Tuning an antibody Fv against the toxin RelE

Our target is the toxin RelE from Lactobacillaceae: MFDQRTAIALLGLINILENSSSLQDINALMIYNLHKLLGTKKGLYALDIGGRSSSYRLIVRPLDDNEDPTIDSENNLICFYKSIDVIRIEEVSKHYE

We start from this Fv, numbered sequentially along each chain: VH: QVQLQESGPGLVKPSETLSLTCTVSGSSIGYYDWHWVRQPPGKGLEGLGVIDDEDNTNYNSALMSRVTISKDNSKSQVSLKMSSLTAADTAVYYCARIDIGYEIGVWGQGTTVTVSS VL: DIQMTQSPSSLSASLGDRVTISCSASQGILTFLNWYQQKPDGTVKLLIYYASYLESGVPSRFSGSGSGTDYTLTISSLQPEDIATYYCQQGLSLPFTFGGGTKLEIK

In silico complex, binder last:
């Protein structure tokens, strides 16, 4: 259950995602802290919902032109983000700090 | 409850470096982004830059060569340095906390800086 | 950088009047628009965030609206304590930028 500030922040983030051309557009905003997840969540990425003071993150999966999961095989994150114009929203994850 | 207090010299000479400190009480500085904003006499608010929880910075493009923002988490301080001062840098300087949703929810009281020979 | 334009730059109105202040962005800002009140003593407070949501403790006579590039702040019935300068600010992308301000006086 979200409080109002977090719900509005999520609404804002979804609005950004719907109006962006690539993941690099999101990364360039910087304040959403787009970053790769490791371990059992390899292939997934996280975005802060409402910045670092929020308890929640949005978990997304980059997709290729066929809408299949894809990864940064050339280890060049900026180029990878520029190549991604489709993502799948996987979950909202609570982040305890 | 959250209080931001700017401190620094009131009078500085041209070509010198301005050094301001914002002391934060009632809030962690590690979980938030921090903004410095200034207001020249009779003019509007102008953002100088932002520093995030990982010390990444983003500066106003017109000023980026002269501005440095840093944090000292152990002292609960956010600092501004601005080099090569001119009379145009005379202003009230505010520190501010960027809240959830990226609005500026908490403002300091402001400190007046005059750049004069 | 996203340019923010406010109008009018100054405004005189009578107590009880409905006051509207406009803010325009150089590109769409996806409702990431905040309003601030700066009292004559220099103190600054957040009034409205994400175009239309009131900050805690802000009187209900304040409201905000808009989308895309065009946003407004409305004071439904002007009170003496509303003497201030009002600023809009886009919160979509860094660097965050402010409108030029609207100085409100009561006549």
């Amino acid at each position: 259950m979200f409080d109002q500030r977090t719900a509005i922040a999520l609404l804002g983030l979804i609005n950004i995602l719907e109006n962006s051309s690539s993941l690099q557009d999101i990364n360039a905003l910087m304040i959403y802290n787009l970053h790769k997840l490791l371990g059992t969540k390899k292939g997934l990425y996280a975005l802060d919902i409402g910045g670092r003071s929020s308890s929640y993150r949005l978990i997304v999966r980059p997709l290729d032109d066929n809408e299949d999961p894809t990864i940064d095989s050339e280890n060049n994150l900026i180029c990878f983000y520029k190549s991604i114009d489709v993502i799948r929203i996987e979950e909202v994850s609570k982040h305890y700090e | 409850q959250v209080q931001l207090q700017e401190s620094g010299p009131g009078l500085v000479k041209p070509s010198e470096t301005l050094s301001l400190t914002c002391t934060v009480s009632g809030s962690s500085i590690g979980y938030y982004d921090w903004h410095w904003v200034r207001q020249p006499p009779g003019k509007g608010l102008e953002g100088l830059g932002v520093i995030d929880d990982e010390d990444n910075t983003n500066y106003n493009s017109a000023l980026m060569s002269r501005v440095t923002i840093s944090k000292d988490n152990s002292k609960s301080q956010v600092s501004l340095k601005m080099s090569s001062l001119t009379a145009a840098d005379t202003a009230v300087y505010y520190c501010a906390r960027i809240d959830i949703g990226y609005e500026i929810g908490v403002w300091g009281q402001g400190t007046t800086v005059t750049v004069s020979s | 950088d996203i340019q923010m334009t406010q109008s009018p730059s100054s405004l005189s109105a009578s107590l009880g009047d409905r006051v509207t202040i406009s803010c325009s962005a150089s590109q769409g800002i996806l409702t990431f628009l905040n309003w601030y009140q700066q009292k004559p003593d220099g103190t600054v407070k957040l009034l409205i965030y994400y175009a239309s949501y009131l900050e805690s403790g802000v009187p209900s006579r304040f409201s905000g609206s808009g989308s895309g590039t065009d946003y407004t702040l409305t004071i439904s019935s002007l009170q003496p304590e509303d003497i201030a300068t009002y600023y809009c600010q886009q919160g979509l992308s860094l660097p965050f930028t402010f409108g030029g301000g609207t100085k409100l006086e009561i006549k």

Every structure and effect here is a computer prediction, with no experimental confirmation.

We begin with VH N56H, and the mutant is predicted to bind about as before. Asn56, in CDR-H2, only grazes the target's Met30, and histidine makes no lasting contact. There seems little to lose here, and we keep the starting design as the parent.

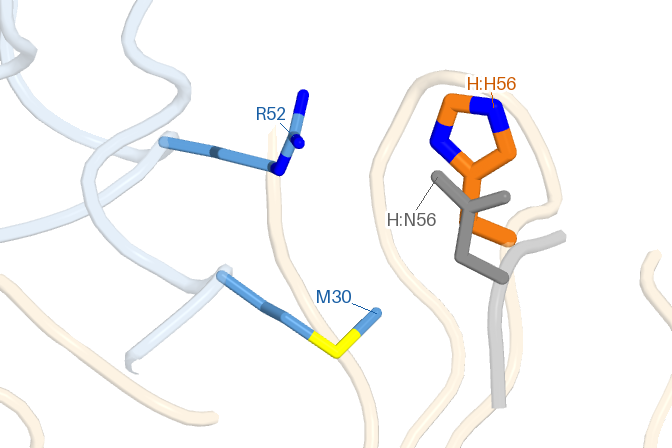
VH N56H near the target's Met30 and Arg52, with the old side chain gray, the new one orange and target residues blue. In every panel, a dashed line is a polar contact in that particular model; some don't hold up in repeat predictions, and the text doesn't count them.

Given VH N56S together with VL F32H, the model expects essentially unaltered binding. Serine gives up the faint touch on Met30, while in CDR-L1 histidine lies against the target's helical Gly12 and Ile16, just as phenylalanine does. One flat ring can apparently replace another. The parent stays.

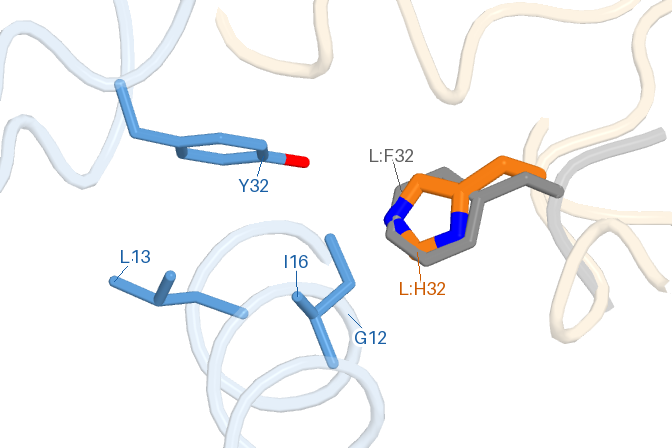
VL F32H with the target's Gly12, Leu13, Ile16 and Tyr32.

Next, VH D53R plus VL L92I against the parent: a predicted tie. Asp53, in CDR-H2, forms a salt bridge with the target's Arg52. Arginine still rests against that residue but pairs with the target's Asp48, so the new bridge may compensate for the old. In CDR-L3, isoleucine preserves leucine's hydrophobic contact with Ile16. We keep neither mutation.

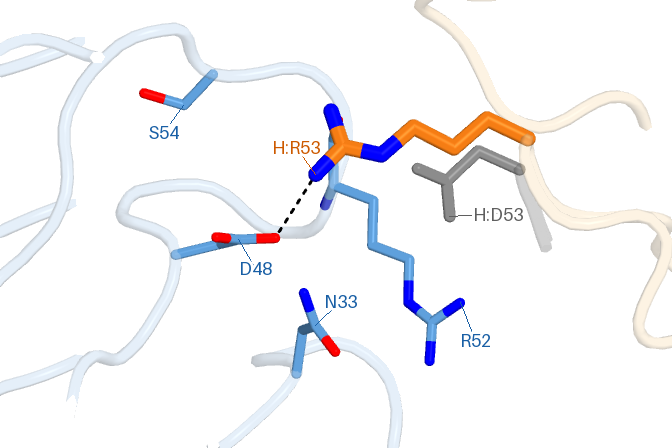
VH D53R among the target's Asn33, Asp48, Arg52 and Ser54.

As for VH D99G, it presumably leaves binding on par with the parent. This CDR-H3 aspartate only skims the target's Arg5 and Gly50, and glycine has no persistent contact. The acid seems to contribute little, and the parent stands.

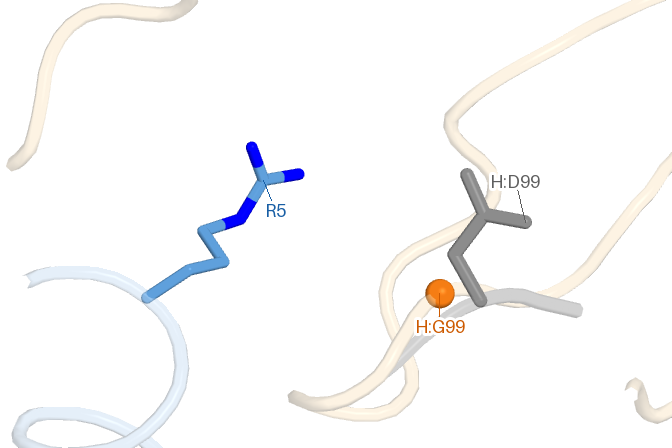
VH D99G beside the target's Arg5.

In the modelled complex, the mutant with VH T57V and VL L92W binds far less favorably than the parent. Thr57, in CDR-H2, has no regular partner on the target, whereas Leu92 sits against Ile16. The mutant cannot be placed reliably, so we have no new contacts to read. Tryptophan may be too bulky where isoleucine fits, but we cannot separate the mutations, and both are dropped.

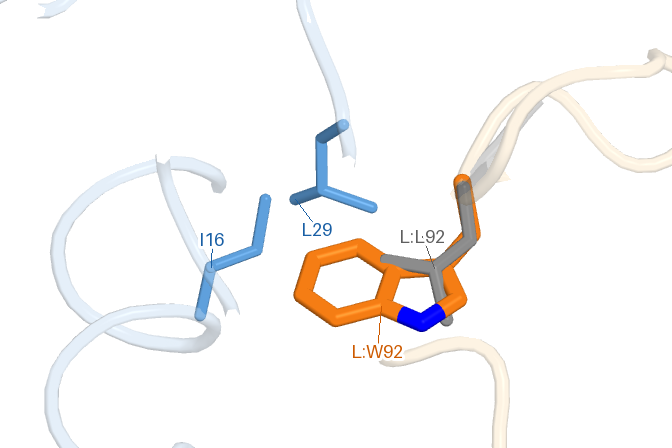
VL L92W, laid onto the parent's pose, with the target's Ile16 and Leu29.

Predicted affinity following VH E103T turns out higher. In CDR-H3, a glutamate salt bridge to the target's Arg5 becomes a threonine hydrogen bond. The backbone of VH Ile100 also gains a hydrogen bond to Arg5, and VL Tyr50 gains one to the target's Asn15. Since VL Glu55 already offers Arg5 a negative charge, a shorter, neutral neighbor may let the interface settle better. This mutant becomes the parent.

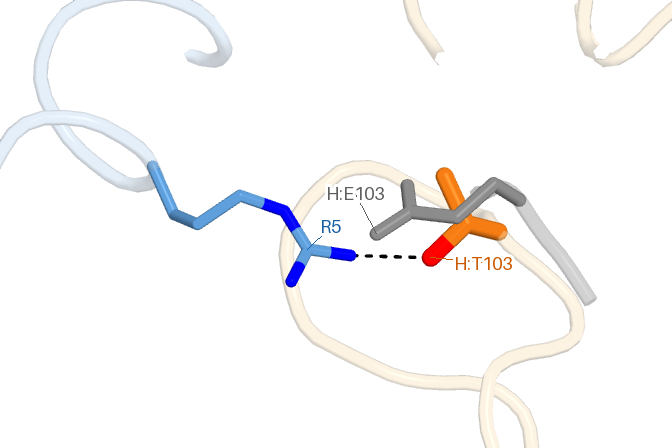
VH E103T and the target's Arg5.

With VL S93K, the binder is expected to engage the target about as readily as before. Serine, in CDR-L3, hardly reaches the target's Leu29, while the longer lysine lies against it. The added contact brings no clear benefit, so we leave it behind.

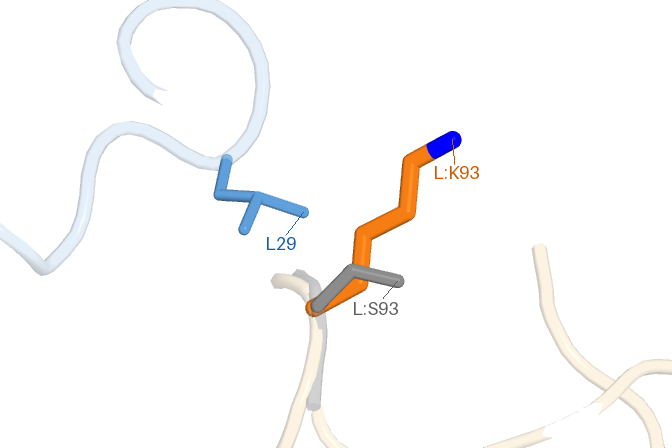
VL S93K and the target's Leu29.

Given VL F96N, the model expects greatly diminished binding. Phe96, in CDR-L3, presses against Ile31 in a target loop, and with asparagine there is no dependable pose. A small polar amide is probably a poor substitute for a ring covering a hydrophobic side chain. We keep phenylalanine.

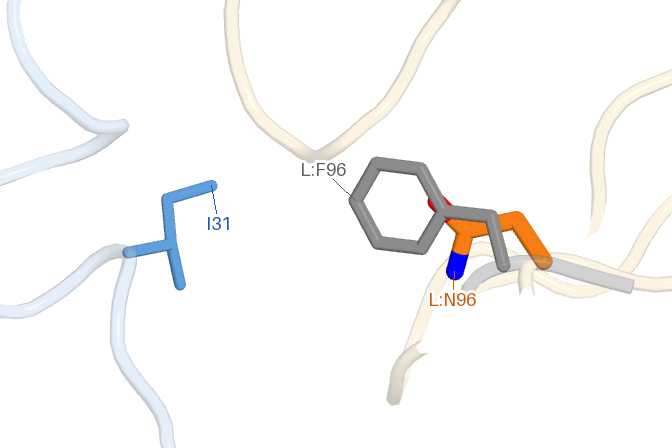
VL F96N and the target's Ile31.

Now VL L30M with VL Y49T against the parent: a large predicted advantage to the parent. Leu30, in CDR-L1, contacts the target's Ile16 and Asn19, and its backbone hydrogen-bonds to Asn15. The framework residue Tyr49 lies against Arg5 and Ile8. The mutant's placement is too uncertain to interpret. Losing the tyrosine ring looks like the harsher change, but neither mutation is tested alone, and we discard both.

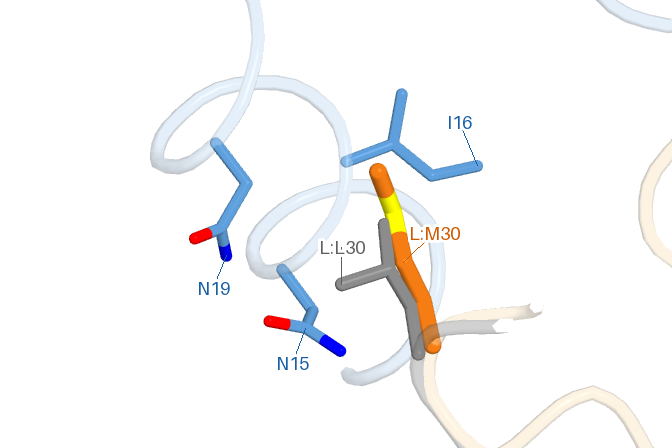
VL L30M with the target's Asn15, Ile16 and Asn19.

VL S93T presumably makes a binder on par with the parent. Threonine adds a methyl group but, like serine, only brushes the target's Leu29. We stay with serine.

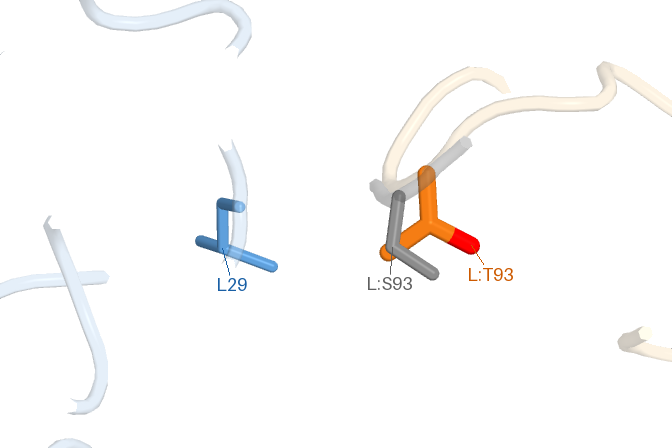
VL S93T beside the target's Leu29.

In simulations, the mutant combining VH Y32H and VL F96T binds far less favorably than the parent. VH Tyr32, in CDR-H1, normally rests on the target's Ser53, and VL Phe96 on Ile31. No trustworthy pose emerges. The result echoes asparagine at VL position 96, although the histidine may share the blame. Both are set aside.

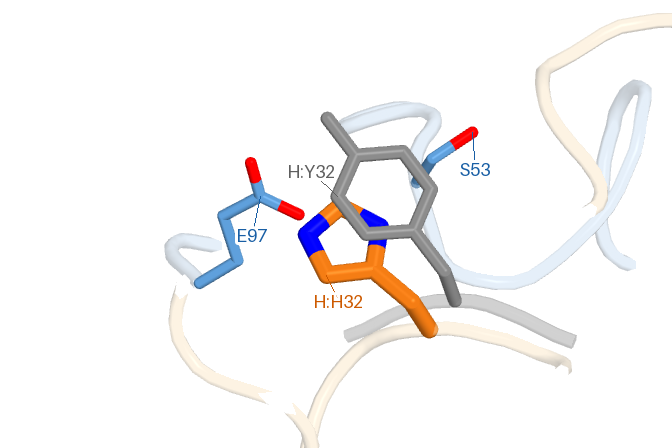
VH Y32H with the target's Ser53 and Glu97.

Computed affinity following VL G91N comes out higher. Glycine, in CDR-L3, only just reaches the target's Ile31, and asparagine has no consistent target contact, so the contacts do not explain the gain. It might help shape the loop, but that is a guess. The parent now carries VH E103T and VL G91N.

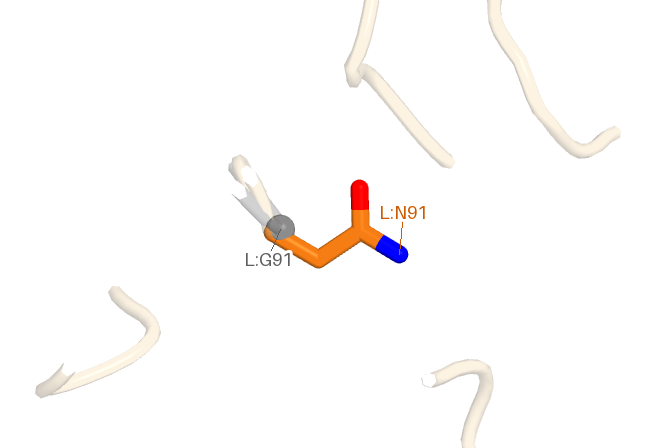
VL G91N, with no target residue close enough to be drawn.

Carrying VL S93W, the binder is predicted to hold the target much as before. Tryptophan lies against the target's Leu29, which serine scarcely meets, and VL Leu92 now joins it. As with lysine, more contact here brings no evident reward, and the parent is unchanged.

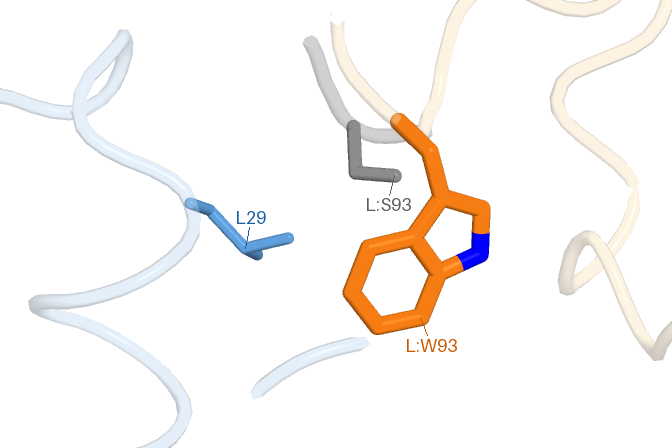
VL S93W and the target's Leu29.

Given VH I100H, the model expects diminished binding. In CDR-H3, isoleucine contacts the target's Arg5, Gly50 and Ser54, and its backbone hydrogen-bonds to Arg5. Histidine retains all of this and adds a hydrogen bond to the target's Thr6, so the contacts alone do not account for the loss. Perhaps burying a polar ring costs more than that bond repays. We keep isoleucine.

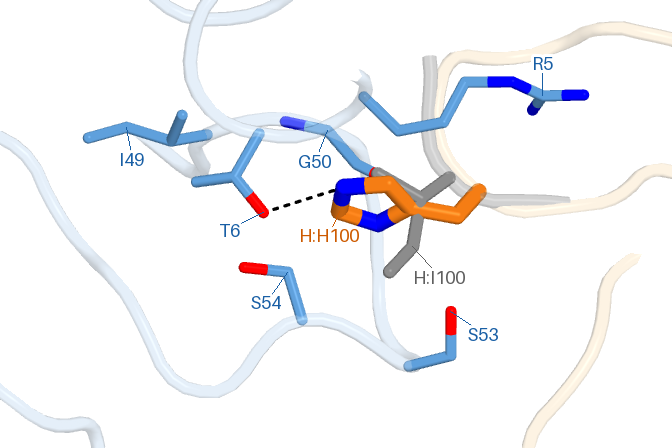
VH I100H with the target's Arg5, Thr6, Gly50 and Ser54.

VH D53W plus VL F96D against the parent: the predicted advantage goes to the parent. Tryptophan still touches the target's Arg52 but loses the salt bridge, while also removing a negative charge near the target's Glu97. Aspartate at VL position 96 loses the contact with Ile31. Either mutation could be responsible, and the contacts do not say why this setback is milder than the others involving Phe96. Neither is kept.

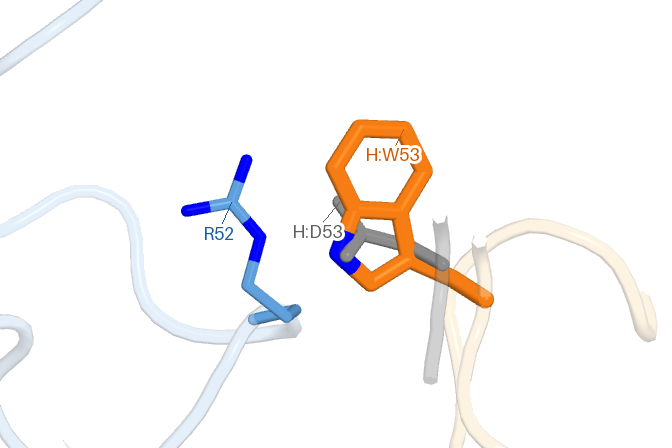
VH D53W and the target's Arg52.

VH D33L together with VH Y102F presumably makes the binder superior to the parent. In CDR-H1, an aspartate grazing the target's Arg52 becomes a leucine grazing Ile31. In CDR-H3, phenylalanine loses tyrosine's hydrogen bonds to the backbone of Ile31 and Gly51, yet still nestles against the target's Ile31, Tyr32, Gly50 and Gly51. VL Leu94 also gains contact with Met30. A less polar surface may suit this patch, though we cannot credit either mutation alone. We keep both.

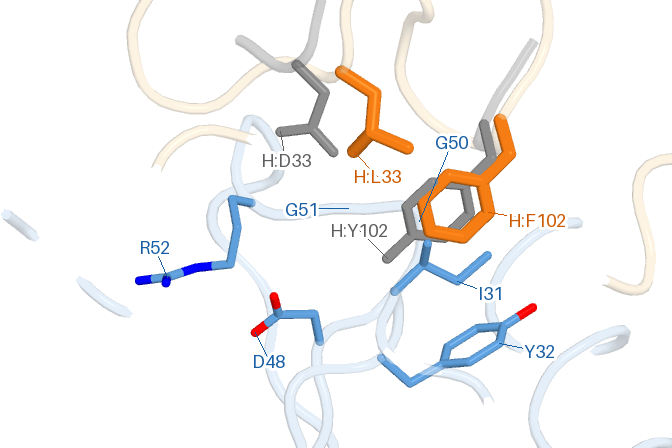
VH Y102F and VH D33L with the target's Ile31, Tyr32, Gly50, Gly51 and Arg52.

That gives our best design, with VH D33L, Y102F and E103T and VL G91N. It has a confidently modelled interface and is predicted to bind far better than the starting design.

Its sequence is: VH: QVQLQESGPGLVKPSETLSLTCTVSGSSIGYYLWHWVRQPPGKGLEGLGVIDDEDNTNYNSALMSRVTISKDNSKSQVSLKMSSLTAADTAVYYCARIDIGFTIGVWGQGTTVTVSS VL: DIQMTQSPSSLSASLGDRVTISCSASQGILTFLNWYQQKPDGTVKLLIYYASYLESGVPSRFSGSGSGTDYTLTISSLQPEDIATYYCQQNLSLPFTFGGGTKLEIK

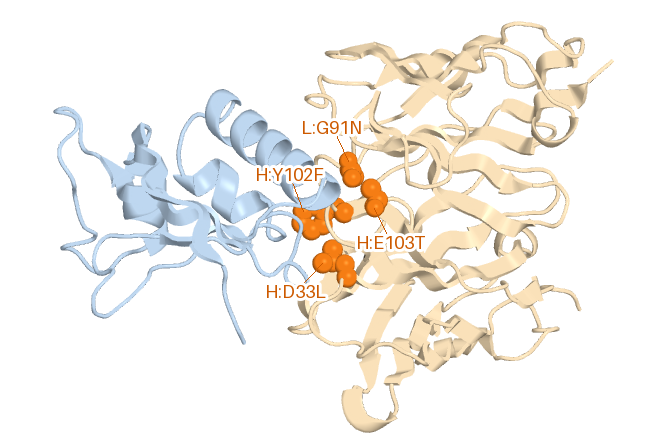
The whole final complex, with the target pale blue, the binder pale orange and side chains that differ from the start as orange spheres.

So what does RelE want? Around its Met30, Ile31 and Gly50 loops, the predictions favor hydrophobic side chains: rings at VL 96 and VH 102, leucine at VL 94, and isoleucine over histidine at VH 100. At its Arg5, they favor a small, neutral hydrogen-bonding residue at VH 103, with VL Glu55 supplying the salt bridge. Near its Arg52 and Ser53, the modelled interface uses VH Tyr31, Tyr32 and Asp53, although arginine at VH 53 appears tolerable.

Along the target's helix from Gln4 to Asn19, the favored design places VL Tyr49, Tyr50 and Tyr53 around Ile8, with a flat ring at VL 32 and medium-sized aliphatic residues at VL 30 and 92 against Ile16. The predictions also prefer asparagine to glycine at VL 91, for reasons we cannot see.

Above all, they argue against small polar or charged residues at VL 96. They also counsel caution over tryptophan at VL 92 and shrinking VL Tyr49, though each appears only in a double mutant. And the changes tried at VH 56, VH 99 and VL 93 bring no predicted gain, even where they add contact.